Designing an antibody Fv against a DUF4377 domain-containing protein from Bacteroidota

Target sequence: MKTLITLFTLLSFVFVKDQETLSIKATFFGHEEGFYYFTDFNDNSFFFEGVEAAAKEKFDLTKKSFIGKKFNITYKIETTKGEYGEEYYASIIVDLVMLE

Starting heavy chain (HC) and light chain (LC), each numbered sequentially: VH: EVQLVESGGGLVQPGGSLRLSCEASEINISKYIMNWVRQAPGKGLEWVSIIRGKSSTGYADSVKGRFTISRDNSKNTMYLQMNSLRAEDTAVYYCARLNKSDAFDFWGQGTLVTVSS VL: QSVLTQPPSVSAAPGQKVTISCSGSSSIFRYGVFSWYQQLPGTAPKLLIYDNNKRPSGIPDRFSGSKSGTSATLGITGLQTGDEADYYCGTGLVGVMNWVFGGGTKLTVL

Modelled complex:
């Protein structure tokens, strides 16, 4: 993947339910103030604003023991509301598979 | 009136290092997403780096591994540590605030970095 | 080449209308919130349009923005010689600590 073209190929489609999910492989770097931070294998920094219950049951990413672990992350982009009711797009983890 | 003032630019040889500073007034930078944007002479704007918090930084591919963004909230100052400088890093470096509408609403006037052998 | 493509230059006479396009992939445009920046010669960039089509205070209404499909557009009506500048579109990616500018468009008023 080339430098600028890499942004286009960060997005992978996977069928979870209803075909509107994206997929990346990345290393977990921590959870802070409701955000989950990852770095992919091209050193792009991702953050997610939530984890759906099924994924949370597999891996509780609020635990420091997962820092440095690698995952295949399935996520969706959805409209969400901020603290004052404003609407914006957020990335929400829907599934996690730990990689070796 | 919000002001962002960059400093620390100058002439440096390839392989050298510089640290840029961006001091803010009339805003608390810890509440905003801050960025470095550069512009080589005669060229367009190139986003360089972004910081929201300690674990929440990002870098353009062209600078990854060489540049480090940080901030000192007690001094209301953002920094860009630039190592292993190359000729292609020659540019005016702007600090810019990303507002809650995802737009750069305040810019400094820039500081020039010249990397020349 | 930039992920966001702008024409390198556009020109029109004073009083005329011009549009400047910014195009890219469907994924960027589906979720991207676009902003536009004016850079007068020898100055720092200035925000013209945010949130795809909104103007900050002090920007006259002859500047307009829109987003449709895989393209964002800056419109300028009633061209003045003082509008001669470089114009950039930009957006971030959802959930990524990153940002991208278009390659820029030089507007010549003649």
């Amino acid at each position: 993947m080339k430098t600028l073209i890499t942004l286009f190929t960060l997005l992978s489609f996977v069928f979870v339910k209803d075909q509107e999910t994206l997929s990346i492989k990345a290393t977990f770097f921590g959870h802070e103030e409701g955000f989950y931070y990852f770095t992919d294998f091209n050193d792009n920094s991702f953050f997610f604003e939530g984890v759906e219950a099924a994924a949370k049951e597999k891996f509780d990413l609020t635990k420091k023991s997962f820092i440095g672990k690698k995952f295949n992350i399935t996520y969706k982009i959805e409209t969400t509301k901020g603290e004052y009711g404003e609407e914006y797009y957020a990335s929400i983890i829907v599934d996690l598979v730990m990689l070796e | 009136e919000v002001q962002l003032v960059e400093s620390g630019g100058g002439l440096v040889q390839p392989g050298g290092s510089l640290r840029l500073s961006c001091e803010a007034s009339e805003i608390n930078i810890s509440k905003y997403i801050m960025n470095w944007v550069r512009q080589a002479p005669g060229k367009g704007l190139e986003w360089v780096s972004i910081i929201r918090g300690k674990s929440s930084t990002g870098y353009a591919d062209s600078v990854k591994g060489r540049f480090t963004i940080s901030r000192d909230n007690s001094k209301n100052t953002m920094y860009l540590q630039m190592n292993s400088l190359r000729a292609e890093d020659t540019a005016v470096y702007y600090c810019a605030r990303l507002n809650k509408s995802d737009a750069f609403d305040f810019w400094g006037q820039g500081t020039l970095v010249t990397v020349s052998s | 080449q930039s992920v966001l493509t702008q024409p390198p230059s556009v020109s029109a006479a004073p009083g005329q209308k011009v549009t400047i396009s910014c195009s890219g992939s469907s994924s960027i445009f589906r979720y991207g919130v676009f902003s536009w920046y004016q850079q007068l010669p020898g100055t720092a960039p200035k925000l013209l349009i945010y949130d795809n089509n909104k103007r900050p205070s002090g920007i006259p209404d002859r500047f307009s923005g829109s987003k449709s499909g895989t393209s964002a557009t800056l419109g300028i009506t009633g061209l003045q010689t003082g509008d001669e500048a470089d114009y950039y579109c930009g957006t971030g990616l959802v959930g990524v600590m990153n940002w991208v500018f278009g390659g820029g468009t030089k507007l010549t008023v003649l």

Every structure and every effect on binding described here is a computational prediction, not a measurement.

1. Q: If HC Gly58 to Ala, LC Arg30 to Gly and LC Tyr31 to Leu were the only differences from the starting design, would binding stay the same? A: No, it is predicted to fall sharply. Beforehand, Tyr31 in CDR-L1 rests against target Ile77 and Tyr89, LC Arg30 grazes target Glu20 and Tyr89, and Gly58 in CDR-H2 grazes target Ser45. The variant cannot be placed reliably on the target, and no single mutation can be blamed. The starting sequence remains the working design.

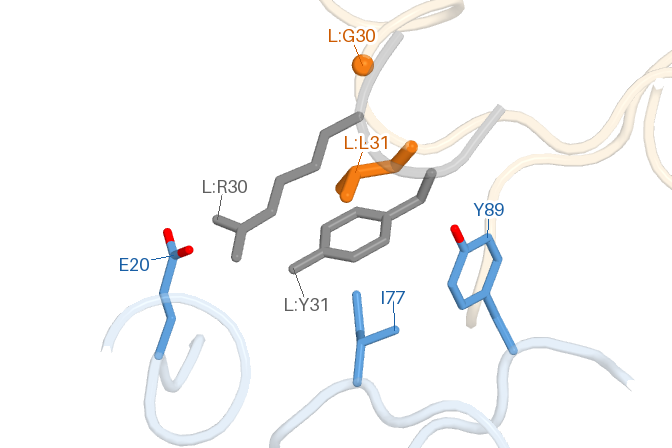
LC Tyr31 to Leu and Arg30 to Gly beside target Glu20, Ile77 and Tyr89, with old side chains gray, new ones orange and target residues blue. The close-ups each come from a single predicted structure, whose polar contacts are dashed; the text goes by what most predictions agree on, which may be fewer bonds.

2. Q: What is the expected outcome of HC Arg52 to Met? A: Binding is likely comparable to the working design. In CDR-H2, arginine only brushes target Phe35 and Tyr37, whereas methionine lies against the rings of target Tyr37 and Phe47. The pose shifts, and HC Lys54 gains a backbone hydrogen bond to target Glu32. Although methionine suits an aromatic surface, these contacts bring no clear advantage, and the variant is set aside.

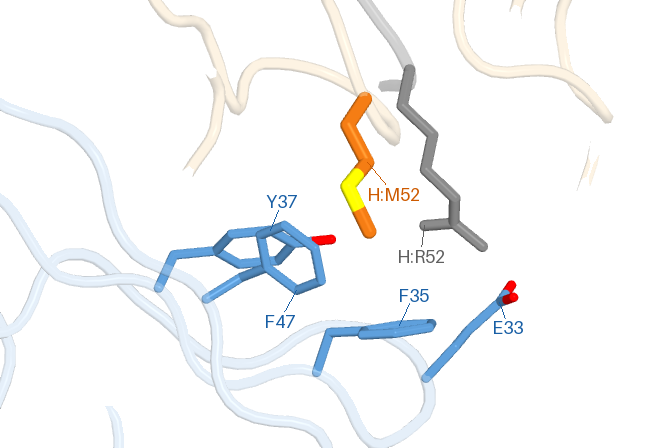
HC Arg52 to Met with target Phe35, Tyr37 and Phe47.

3. Q: Should LC Phe29 to Tyr be considered a gain-of-binding variant? A: No, it is predicted to be neutral. Neither ring makes lasting contact with the target from this CDR-L1 position, so the added hydroxyl probably has nothing to engage. The working design keeps phenylalanine.

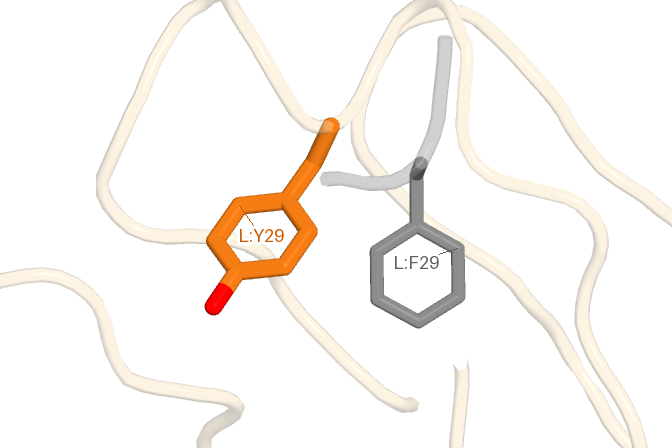
LC Phe29 to Tyr, with no target residue near enough to draw.

4. Q: Combining LC Ser27 to Arg, Leu93 to Ile and Gly95 to Pro makes a better binder. Agree or disagree? A: Disagree; it is predicted to bind worse. LC Ser27 and Leu93 have no stable target contacts, but Gly95 in CDR-L3 forms a backbone hydrogen bond with target Phe47. Proline lacks an amide hydrogen and restricts the backbone, so it could disrupt that pairing. This is only an inference, since three residues change and the variant has no dependable pose. None is kept.

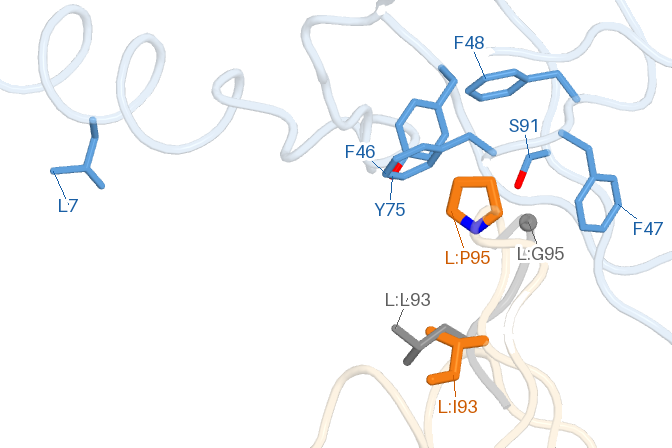
LC Gly95 to Pro and Leu93 to Ile with target residues including Leu7, Phe46 and Phe47.

5. Q: Would ordering HC Arg52 to Met, HC Ser56 to Tyr and LC Tyr31 to Leu together give me a better binder? A: Yes, according to the prediction. In CDR-H2, Ser56 contacts only target Tyr37, while the larger tyrosine also reaches target Phe29 and Glu32. HC Met52 again meets target Tyr37 and Phe47. As the pose shifts, LC position 31 trades target Ile77 and Tyr89 for Phe13 and Leu22. HC Lys54 and Asp61 gain hydrogen bonds to target Glu32 and Thr3 respectively, and HC Lys64 loses one to target Asn44. Broader nonpolar contact may explain the gain, although methionine alone is neutral and no one mutation can take the credit. All three enter the working design.

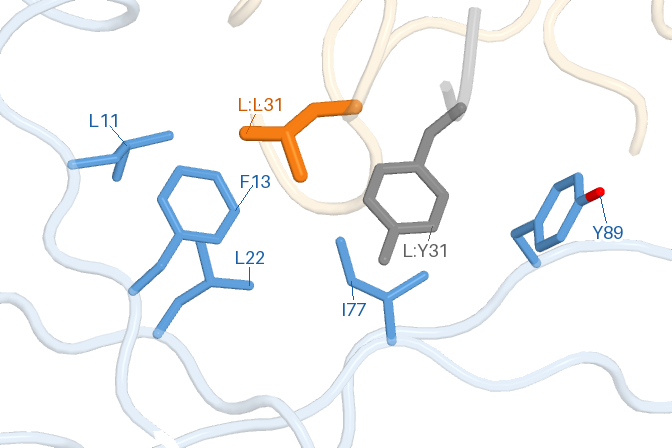
LC Tyr31 to Leu with target Phe13, Leu22, Ile77 and Tyr89.

6. Q: Briefly, what is the expected effect of LC Leu93 to Lys? A: It is expected to diminish binding. This CDR-L3 leucine now sits against target Leu7 and Phe8, and lysine holds neither contact, probably because its charge suits that oily patch poorly. HC Asp61 also loses its hydrogen bonds to target Thr3, though LC Leu31 picks up target Ile77. Leucine stays.

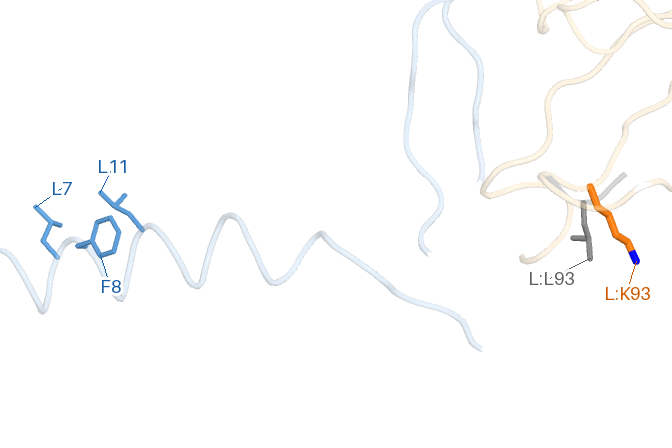
LC Leu93 to Lys with target Leu7, Phe8 and Leu11.

7. Q: If HC Gly53 to Glu, LC Leu31 to Asn and LC Asp51 to Ser were the only changes, would binding stay the same? A: No, a large decrease is predicted. LC Leu31 lies against target Phe13 and Leu22, HC Gly53 skims target Glu32 and Tyr37, and LC Asp51 skims target Glu87 and Tyr89. None of the replacements keeps a stable contact. HC Lys54 gains a salt bridge to target Glu33, but CDR-H2 loses contacts with target Phe29, Glu32 and Tyr37. Lost hydrophobic packing and a new negative charge near target Glu32 may both contribute. The variant is dropped.

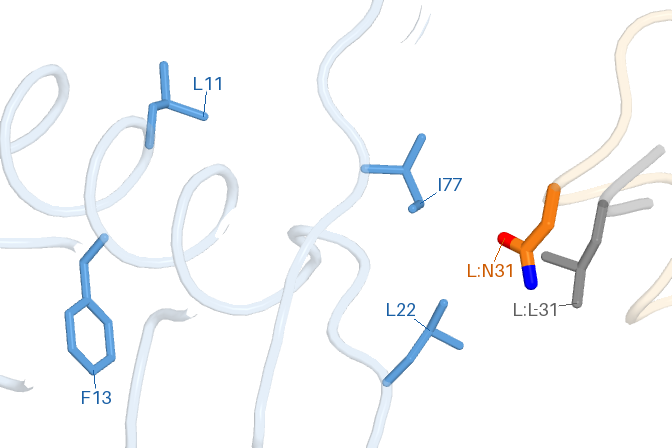
LC Leu31 to Asn with target Leu11, Phe13, Leu22 and Ile77.

8. Q: What outcome is expected from LC Arg30 to Tyr, Leu93 to Pro and Val96 to Thr? A: Binding is likely to be severely impaired. In the working design, LC Arg30 touches target Phe13 and forms a salt bridge with target Glu20, LC Leu93 covers target Leu7 and Phe8, and LC Val96 meets target Phe46. The variant removes a charge, constrains CDR-L3 and makes a nonpolar side chain polar. Any of these could matter, and there is no reliable pose to inspect. The working design is unchanged.

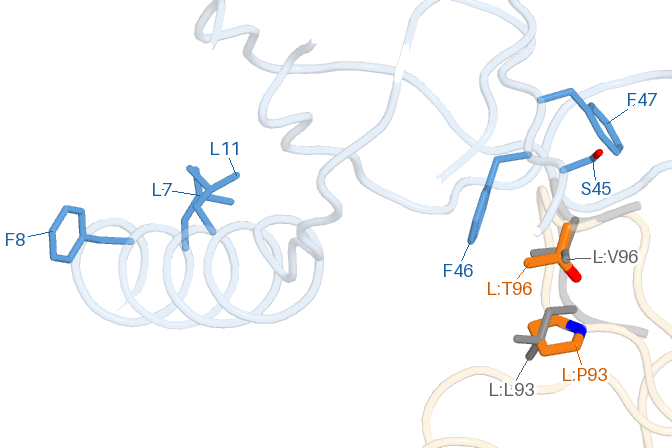
LC Val96 to Thr and Leu93 to Pro with target residues including Leu7, Phe8 and Phe46.

9. Q: Does HC Tyr32 to Asn count as a gain-of-binding variant? A: Yes, it is predicted to gain binding. Neither residue at this CDR-H1 position touches the target consistently, so the contacts do not explain the result. Asparagine joins the working design.

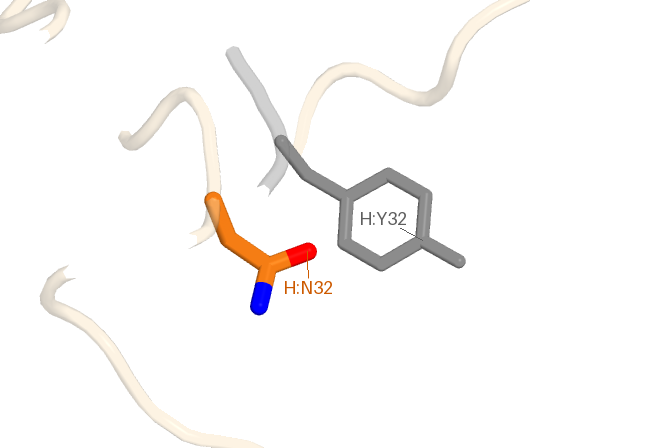
HC Tyr32 to Asn, with no target residue within drawing range.

10. Q: HC Ser101 to His improves on the working design. Agree or disagree? A: Disagree; modelled binding is about equal. The CDR-H3 serine has no stable target contact, and histidine only just reaches target Glu86 and Glu87, probably too lightly to matter. Serine is retained.

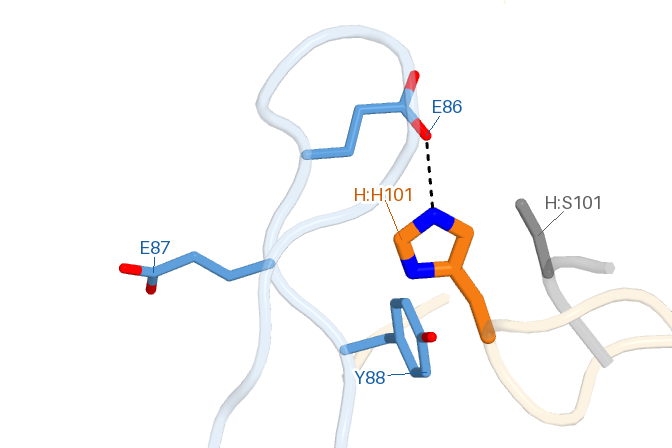
HC Ser101 to His with target Glu86, Glu87 and Tyr88.

11. Q: Would ordering LC Val94 to Pro give me a better binder than I have now? A: No, the prediction is a worse one. This CDR-L3 valine nestles against target Ile77, Tyr89 and Ala90. Proline keeps the first two, loses Ala90 and adds a backbone hydrogen bond to target Ser91. Its rigid ring may fit poorly next to the stretch of loop that pairs with the target backbone. Valine stays.

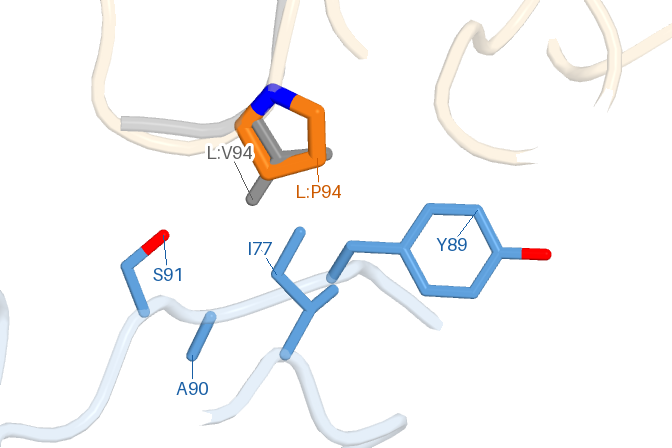
LC Val94 to Pro with target Ile77, Tyr89, Ala90 and Ser91.

12. Q: In short, what should HC Tyr56 to Arg do to binding? A: It is expected to weaken it. Tyrosine spreads across target Phe29, Glu32 and Tyr37. Arginine keeps the Tyr37 contact, forms a salt bridge with Glu32 and hydrogen-bonds to the Phe29 backbone. These polar interactions apparently do not make up for the fit of the tyrosine side chain, and the mutation is not adopted.

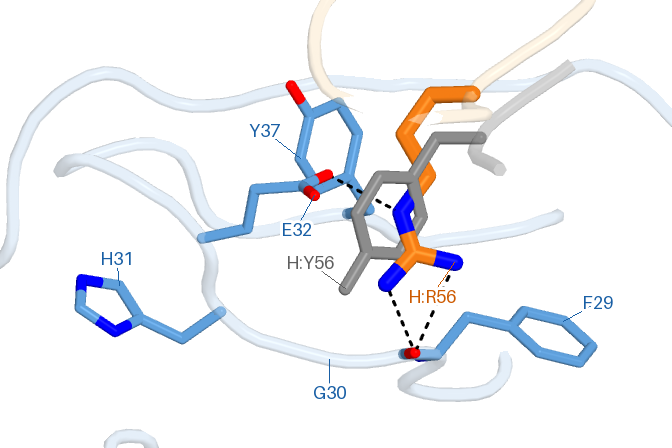
HC Tyr56 to Arg with target Phe29, Glu32 and Tyr37.

13. Q: If LC Asn53 to Ser were the only difference, would binding remain the same? A: Yes, it is predicted to stay about the same. Neither side chain engages the target from this CDR-L2 position, and an added contact between HC Lys54 and target Glu32 brings no evident benefit. Asparagine remains.

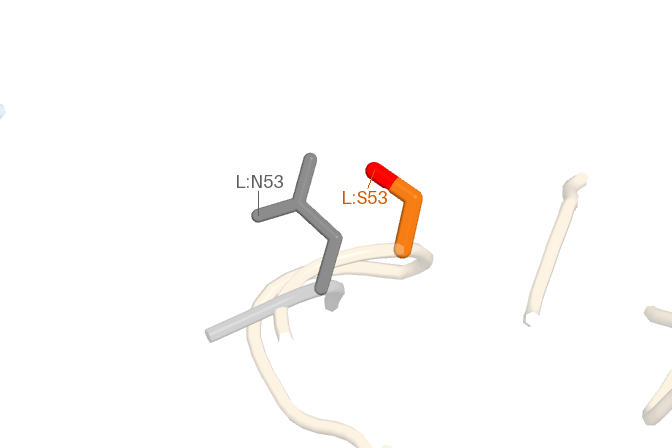
LC Asn53 to Ser, with no target residue close enough to show.

14. Q: What is the expected outcome of LC Ile28 to Lys? A: Binding is likely improved over the working design. The CDR-L1 isoleucine leans on target Phe8, whereas lysine has no lasting target contact. The pose shifts: LC Phe29 meets target Phe46, LC Arg30 meets target Ile77, and LC framework Lys67 hydrogen-bonds to target Tyr89. Meanwhile, LC Arg30 gives up its salt bridge to target Glu20, and LC Val94 leaves target Ala90. The benefit seems to come indirectly, through this rearrangement. Lysine is carried forward.

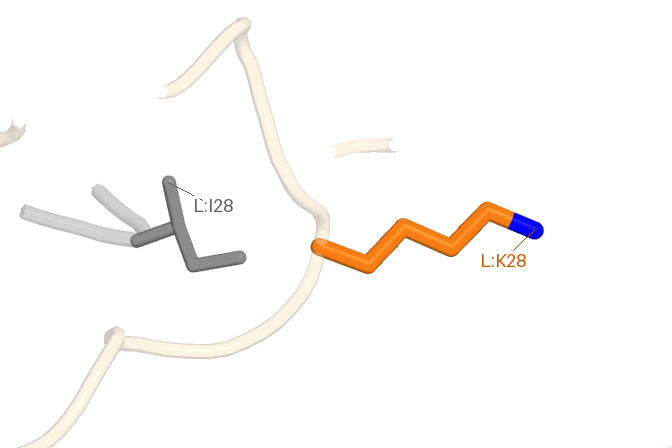
LC Ile28 to Lys, with the old binder overlaid on the new pose and no target residue near enough to draw.

15. Q: Should HC Tyr56 to Phe be considered a gain-of-binding variant? A: No, a large loss is predicted. Tyrosine now covers target Phe29, Gly30, Glu32 and Tyr37. Phenylalanine keeps all but Gly30, and the pose shifts. Only the hydroxyl differs, so it may help seat the ring, though the contacts do not account for the size of the loss. Tyrosine stays.

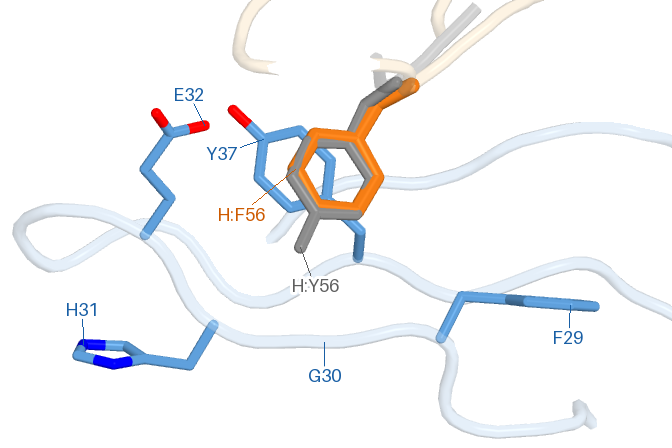
HC Tyr56 to Phe with target Phe29, Gly30, Glu32 and Tyr37.

The best design overall is variant 14, which is predicted to bind far better than the start. It carries HC Tyr32 to Asn, Arg52 to Met and Ser56 to Tyr, along with LC Ile28 to Lys and Tyr31 to Leu.

Final sequence: VH: EVQLVESGGGLVQPGGSLRLSCEASEINISKNIMNWVRQAPGKGLEWVSIIMGKSYTGYADSVKGRFTISRDNSKNTMYLQMNSLRAEDTAVYYCARLNKSDAFDFWGQGTLVTVSS VL: QSVLTQPPSVSAAPGQKVTISCSGSSSKFRLGVFSWYQQLPGTAPKLLIYDNNKRPSGIPDRFSGSKSGTSATLGITGLQTGDEADYYCGTGLVGVMNWVFGGGTKLTVL

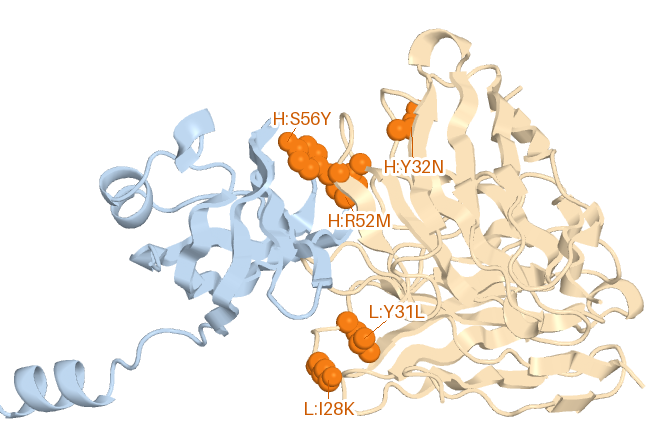
The whole final complex, with the target pale blue, the binder pale orange and side chains that differ from the start as orange spheres.

Against this target, the predictions favor backbone pairing flanked by nonpolar side chains. LC Gly95 and Met97 pair with the backbone of target Phe47 and Ser45, and the HC Thr57 backbone also bonds to Ser45. Beside them, LC Val94 covers target Ile77 and Tyr89, while LC Val96 and Phe29 cover target Phe46. The clearest side-chain preference is tyrosine at HC position 56, over both arginine and phenylalanine. HC Met52 fits against target Tyr37 and Phe47, though it brings no gain alone. Polar LC Asn52, Lys54 and Lys67 supply hydrogen bonds to target Glu87, Tyr84 and Tyr89 respectively. HC Asn32 and LC Lys28 are favored without stable contacts of their own.

The predictions argue against proline at LC positions 93 to 95, although only position 94 is tested in isolation. They also disfavor lysine at LC position 93 in the pose where leucine meets target Leu7 and Phe8. An added hydrogen bond or salt bridge is not by itself a reason to replace a side chain that already packs well.